How does a binder get a grip on a surface that mixes grease with negative charge? This site, on an ArsC/Spx/MgsR family protein from Alphaproteobacteria, is mostly helical, with methionine, leucine and alanine side chains among glutamates and an aspartate. A partner has to cover the nonpolar parts while accommodating the acids. Our binder is a nanobody, numbered sequentially along its chain, as is the target.

Target: MALTLWHNPRCSKSRAAMKLLDDRGAAYSTRLYLKEPPSAEEVMGLANRIGRPVSEIVRTKEKAYGELGLAAADDAALALAIAENPILLERPILDDGVRAVIGRPPENIIALL

Starting nanobody: EVQLVESGGGLVQPGGSLRLSCTTSTSISDLAAMGWYRQAPGKQRELVASIFINGFANYADSMKGRFTISRDNARNTVFLEMNNLTTEDTAVYYCNAKELRRGGRIDDYWGQGTQVTVSS

Every structure and binding effect here is predicted by computer, and none is measured in a lab. Each variant makes one substitution in the nanobody and is compared with the running best, initially the starting design.

Does I106V make the nanobody a weaker binder?

Prediction: Not weaker; much stronger, in fact. In CDR3, Val106 rests against the target's Ala77 and Leu80, as isoleucine does. Elsewhere, the binder's Gly103 gains a backbone hydrogen bond to the target's Asn85, and its Phe52 reaches the target's Glu41, while framework Tyr37 stops packing against the target's Asp74. Removing one carbon may let the nanobody seat better. This variant becomes the running best.

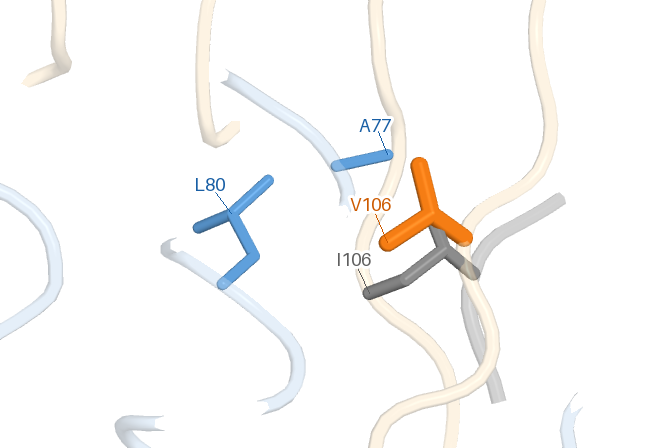
I106V beside the target's Ala77 and Leu80, with the old side chain gray, the new one orange and target residues blue. These views use one predicted model apiece and draw its polar contacts as dashes; only those that persist from model to model count as bonds in the text.

Is G104R worth synthesizing if the goal is tighter binding?

Prediction: No, it probably binds worse. This CDR3 glycine grazes the target's Leu68, Ala81, Glu84 and Asn85, whereas arginine only brushes Leu68. The binder also loses its Gly103 hydrogen bond and Phe52's contact with the target's Glu41. The loop may need glycine's small size or flexibility here.

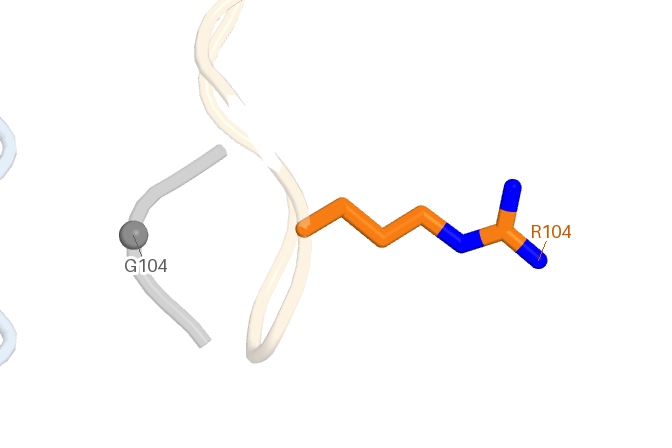
G104R, with the old binder laid onto the new pose and no target residue near enough to draw.

Is complex formation favoured or disfavoured by N54D?

Prediction: Neither; it looks unaffected. Asn54 in CDR2 lies against the target's Glu41. Aspartate puts a negative charge beside that acid, and the binder's Phe52 loses touch with it. Neither change carries an evident cost, perhaps because water screens the charges.

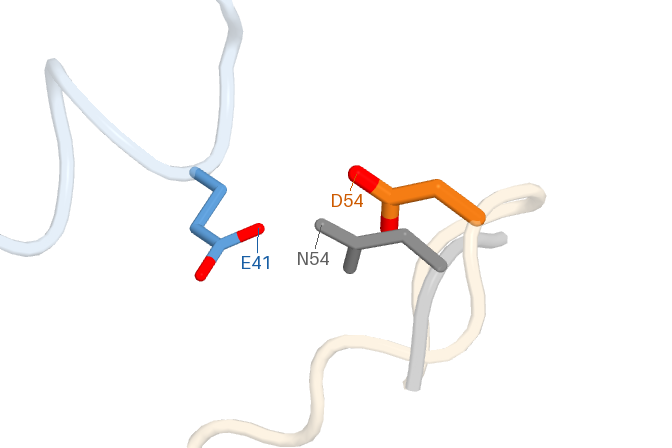
N54D next to the target's Glu41.

Does G103Q make the binder stick better?

Prediction: No, binding stays roughly where it is. This CDR3 position hydrogen-bonds to the target's Asn85 through its backbone, which glutamine does too. The binder's Tyr37 resumes packing against the target's Asp74, without apparent benefit.

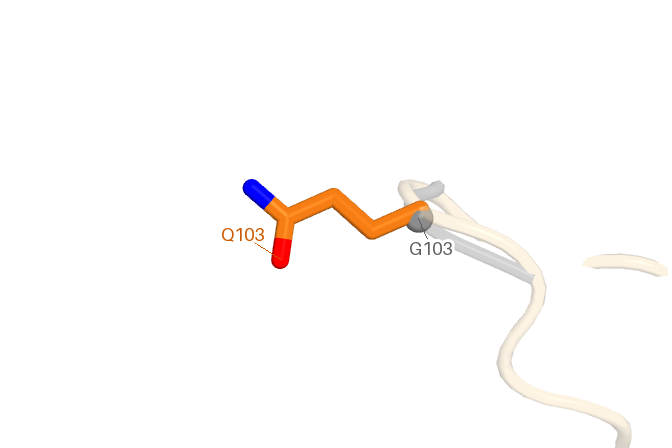
G103Q, with no target residue near enough to draw.

Would you expect I53H to destabilise the complex?

Prediction: No, stability likely stays the same. Isoleucine and histidine both only skim the target's Glu41, so this CDR2 side chain seems to have little to do at the interface.

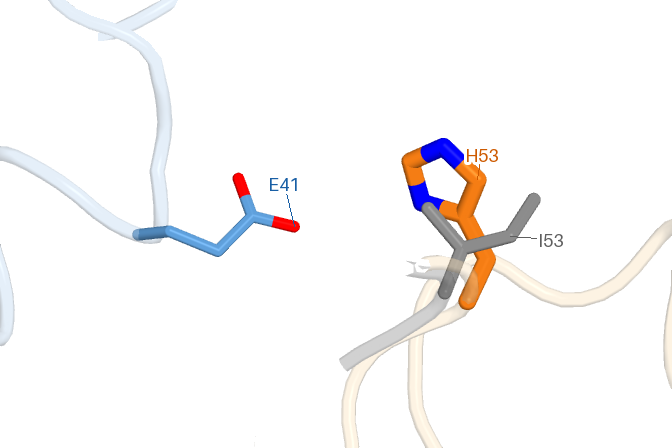
I53H near the target's Glu41.

What's the call on F52I: keep, cut or indifferent?

Prediction: Cut; binding worsens sharply. Phe52 in CDR2 spans the target's Ala40, Glu41, Met44, Ala76 and Leu80. With isoleucine, no reliable binding arrangement emerges. A branched side chain, though hydrophobic, probably cannot cover the same ground as a broad, flat ring.

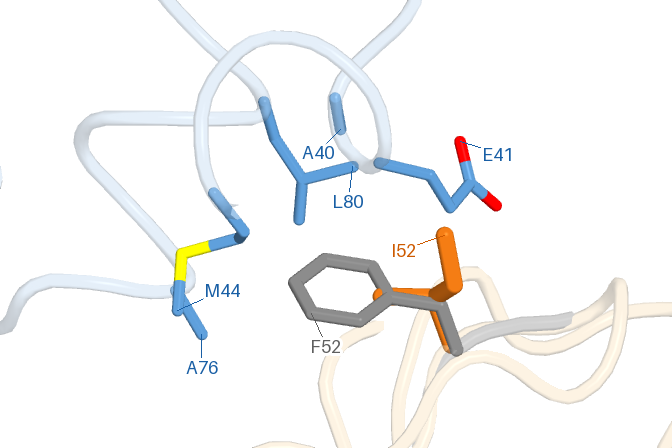
F52I laid onto the earlier design's pose, among the target's Ala40, Glu41, Met44, Ala76 and Leu80.

Might F52V weaken binding?

Prediction: Yes, considerably. Valine is smaller still, and again the nanobody cannot be placed on the target with confidence. It would presumably leave much of the patch beneath the ring uncovered.

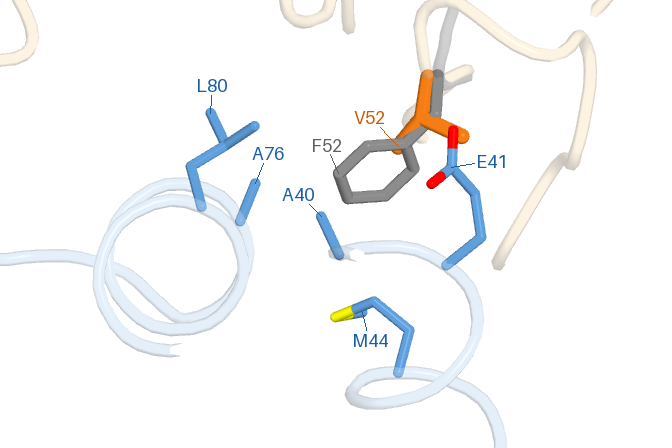
F52V laid onto the earlier design's pose, facing the target's Ala40, Glu41, Met44, Ala76 and Leu80.

Is I53E worth making for a tighter complex?

Prediction: Probably not; binding looks unchanged. Isoleucine's glancing contact with the target's Glu41 disappears, and glutamate finds no lasting partner. An added acid seems harmless when it stays clear of the surface.

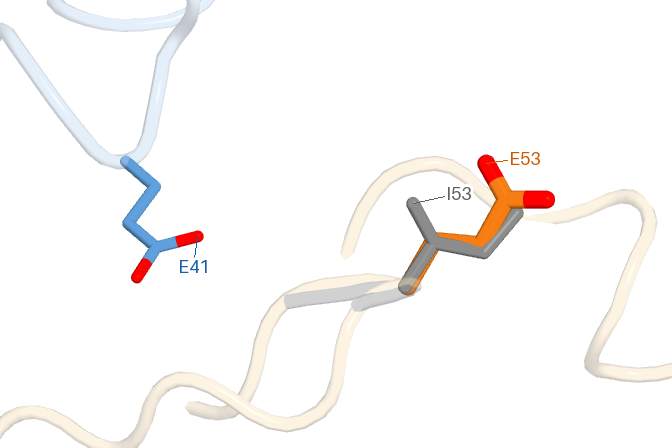
I53E and the target's Glu41.

Does D108H favour or disfavour complex formation?

Prediction: It strongly disfavours it. Asp108 in CDR3 sits near the target's Asp74, so removing its charge looks attractive, yet histidine leaves the nanobody without a convincing docked position. The contacts don't explain this. The aspartate might support the loop's shape or help position the binder's Lys98.

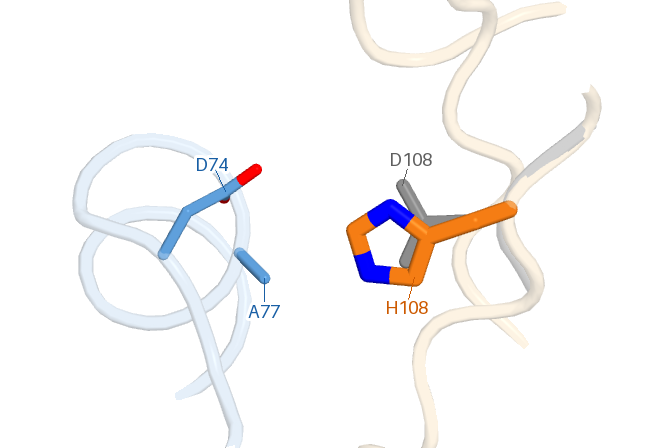
D108H laid onto the earlier design's pose, near the target's Asp74 and Ala77.

In your view, does N54G help the binder stick?

Prediction: Yes, it improves binding. Asparagine merely leans on the target's Glu41, while glycine makes a backbone hydrogen bond to it. Without a side chain, this part of CDR2 can probably bend or approach in a way that suits the acid. N54G joins I106V in the running best.

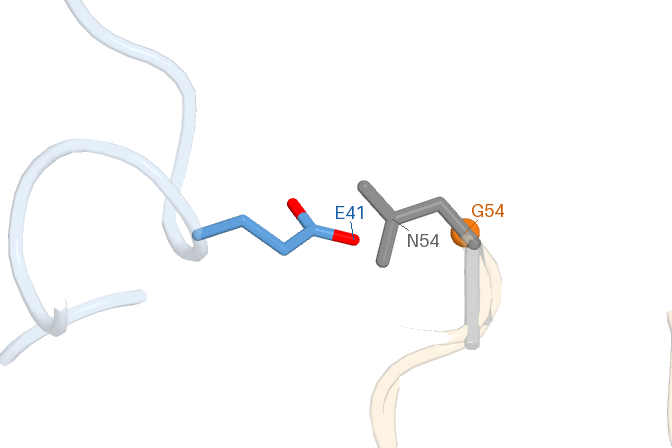
N54G beside the target's Glu41.

Should we expect K98R to destabilise the complex?

Prediction: Yes, and substantially. Lys98 in CDR3 forms a salt bridge with the target's Asp74 and lays its carbon chain along Ala76, Ala77 and Leu80. Arginine keeps the bridge and the Leu80 contact but loses both alanines. The binder's Val106 also leaves the target's Ala77, and its Asp108 moves away from the target's Asp74. The bulkier charged tip seems to spoil a close fit.

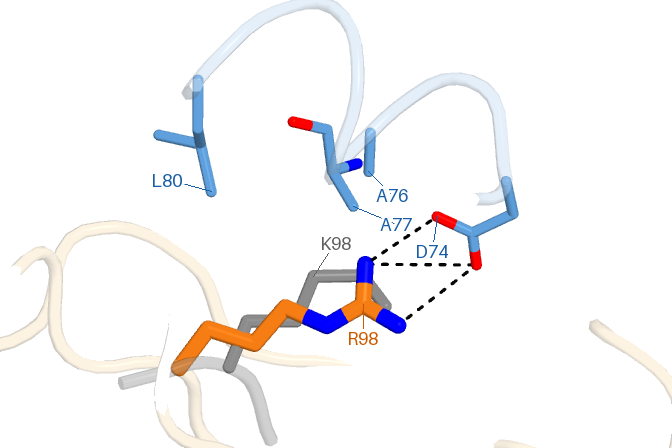
K98R with the target's Asp74, Ala76, Ala77 and Leu80.

Keep, cut or indifferent on F52E?

Prediction: Cut; binding falls steeply. No dependable pose is found. Glutamate would put a charge on the largely nonpolar patch that phenylalanine covers, close to the target's Glu41. Since isoleucine and valine also fare badly, losing the ring may be enough to explain it.

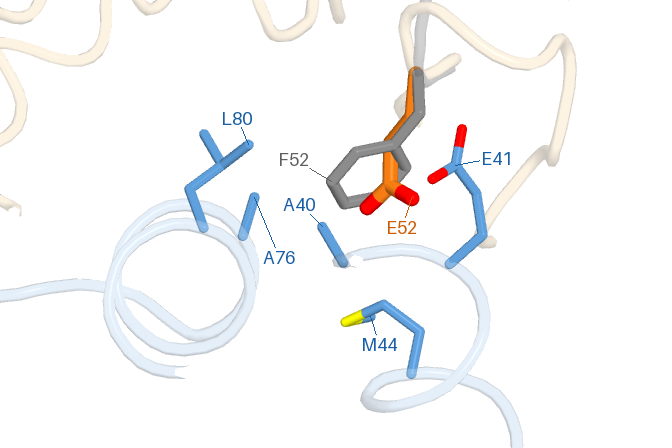
F52E laid onto the earlier design's pose, against the target's Ala40, Glu41, Met44, Ala76 and Leu80.

Would R105L give a weaker binder?

Prediction: Not weaker, just equivalent. Arg105 in CDR3 hovers at the edge of the target's Glu67 and Leu68, while leucine settles against Leu68. That hydrophobic contact may be too peripheral to matter, or may simply offset the loss of a positive charge near an acid.

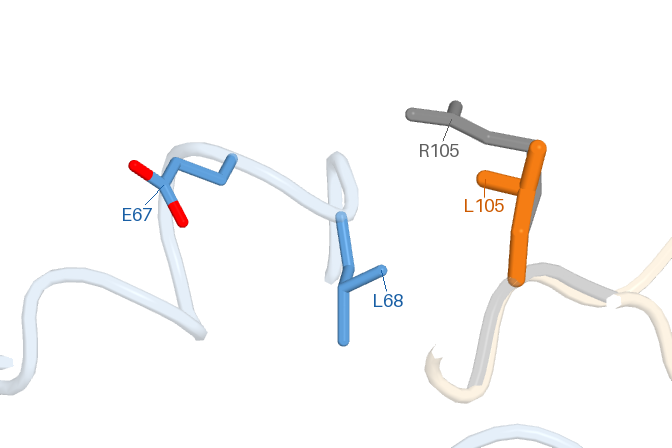
R105L near the target's Glu67 and Leu68.

Does K98L merit synthesis if we want tighter binding?

Prediction: No, it probably binds far worse. Leucine preserves the packing against the target's Ala76, Ala77 and Leu80 but cannot form the salt bridge to Asp74, and the binder's Asp108 again shifts away from that acid. Together with K98R, this suggests the position needs both lysine's charge and its slim shape.

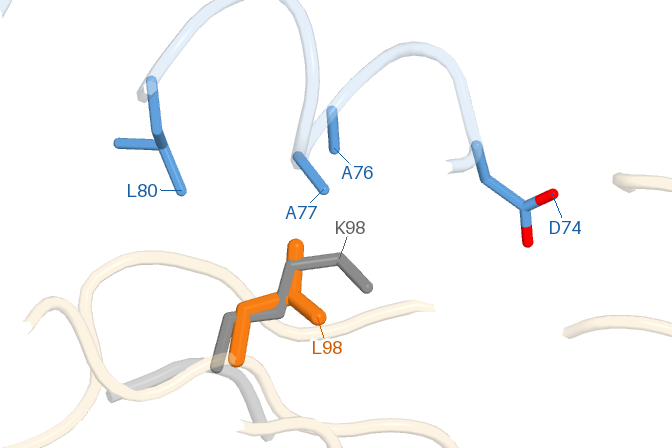
K98L with the target's Asp74, Ala76, Ala77 and Leu80.

Is association favoured or disfavoured by L100E?

Prediction: Heavily disfavoured. Leu100 in CDR3 lies against the target's Glu84, and with glutamate the binding geometry becomes uncertain. The likely trouble is that a nonpolar contact gives way to two negative charges at close quarters.

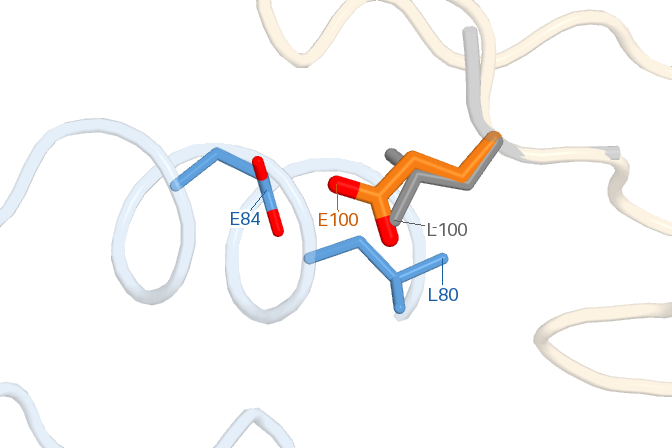
L100E laid onto the earlier design's pose, near the target's Leu80 and Glu84.

Does the binder stick any better with G103S?

Prediction: No, binding gets worse. Glycine's backbone hydrogen bond to the target's Asn85 is lost, leaving serine only faint contact with Leu68 and Asn85. The larger glutamine keeps that bond, so bulk is an unlikely cause. Serine may prefer a different loop conformation.

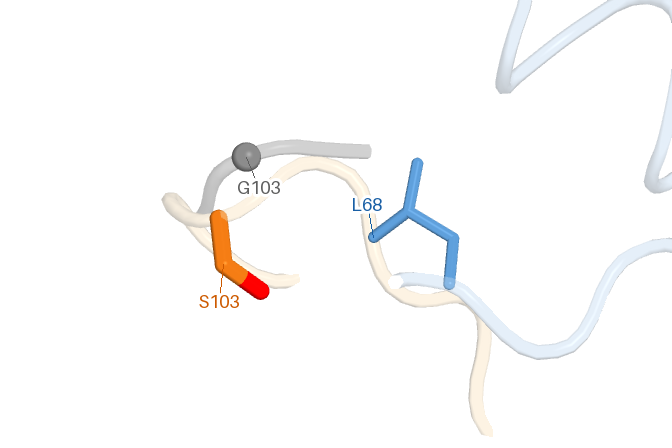
G103S near the target's Leu68.

Is F56Y likely to destabilise the complex?

Prediction: No, the complex is likely stabilised. Phe56 in CDR2 rests on the target's Glu41 and Met44. Tyrosine keeps these contacts, extends to Gly45 and gains a hydrogen bond to Glu41. That bond involves the backbone, so the added hydroxyl may help indirectly by adjusting how the ring and loop sit. F56Y is carried into the running best.

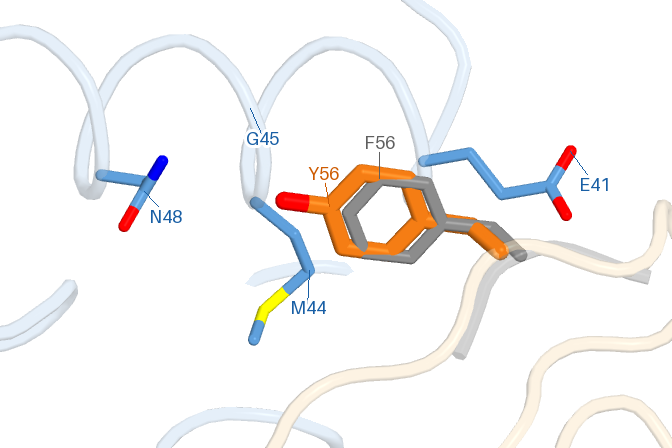
F56Y alongside the target's Glu41, Met44, Gly45 and Asn48.

And the call on D30S: keep, cut or indifferent?

Prediction: Indifferent; binding is flat. Neither aspartate nor serine at this CDR1 position stays in contact with the target, so the charge is probably too remote to count.

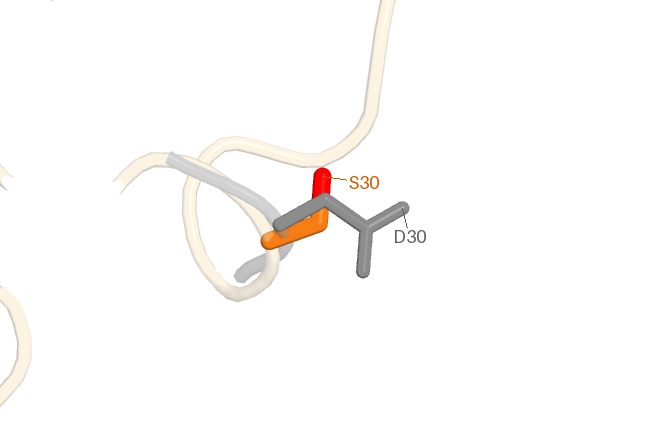
D30S, with no target residue close enough to show.

Could G103Y make this a weaker binder?

Prediction: No, it comes out about equal. Tyrosine retains glycine's backbone hydrogen bond to the target's Asn85. Across glutamine, serine and tyrosine, the predicted outcome tracks that bond and not side-chain size.

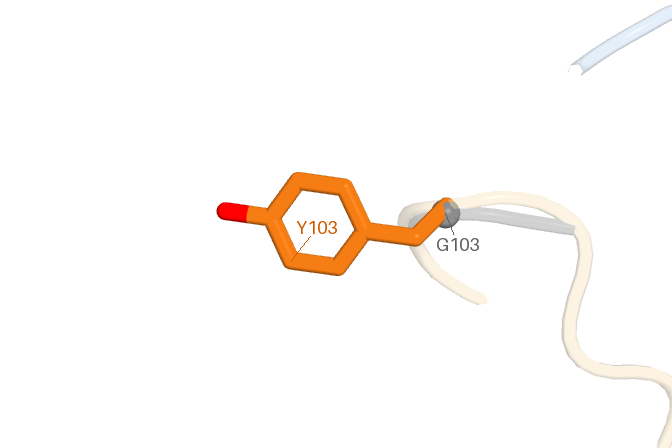
G103Y, with no target residue within drawing range.

The best design overall carries I106V, N54G and F56Y. It is predicted to bind far better than the starting nanobody, and its interface is modelled with confidence.

Final nanobody: EVQLVESGGGLVQPGGSLRLSCTTSTSISDLAAMGWYRQAPGKQRELVASIFIGGYANYADSMKGRFTISRDNARNTVFLEMNNLTTEDTAVYYCNAKELRRGGRVDDYWGQGTQVTVSS

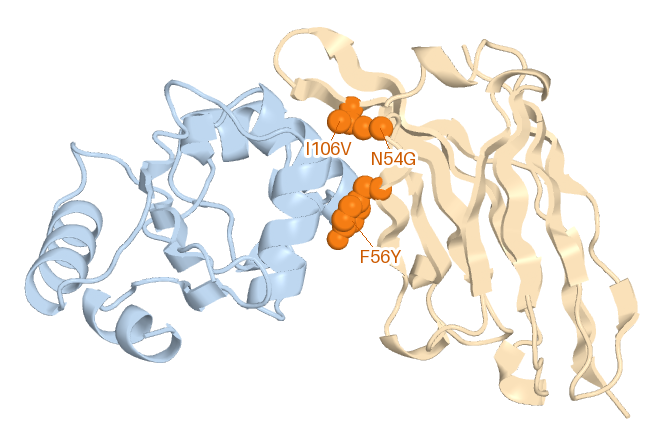
The final complex, with the target pale blue, the binder pale orange and the side chains that differ from the start as orange spheres.

So what does this target want? The predictions favour a broad aromatic ring at binder position 52, covering the target's Met44, Ala76 and Leu80, and a lysine at 98 that packs along the helix while pairing with the target's Asp74. In CDR3 they also favour valine over isoleucine at 106, leucine over glutamate at 100, and keeping Asp108 despite its acidic neighbour.

Around that core, backbone hydrogen bonds appear to matter. The binder's Gly54, Gly55 and Tyr56 all make them to the target's Glu41, and position 103 makes one to the target's Asn85. Binder positions 30, 53 and 105 tolerate the substitutions tried. The predictions argue against shrinking or charging Phe52, trading away either the charge or the shape of Lys98, pressing an acid against the target's Glu84, and loop changes such as G103S and G104R that break the link to its Asn85.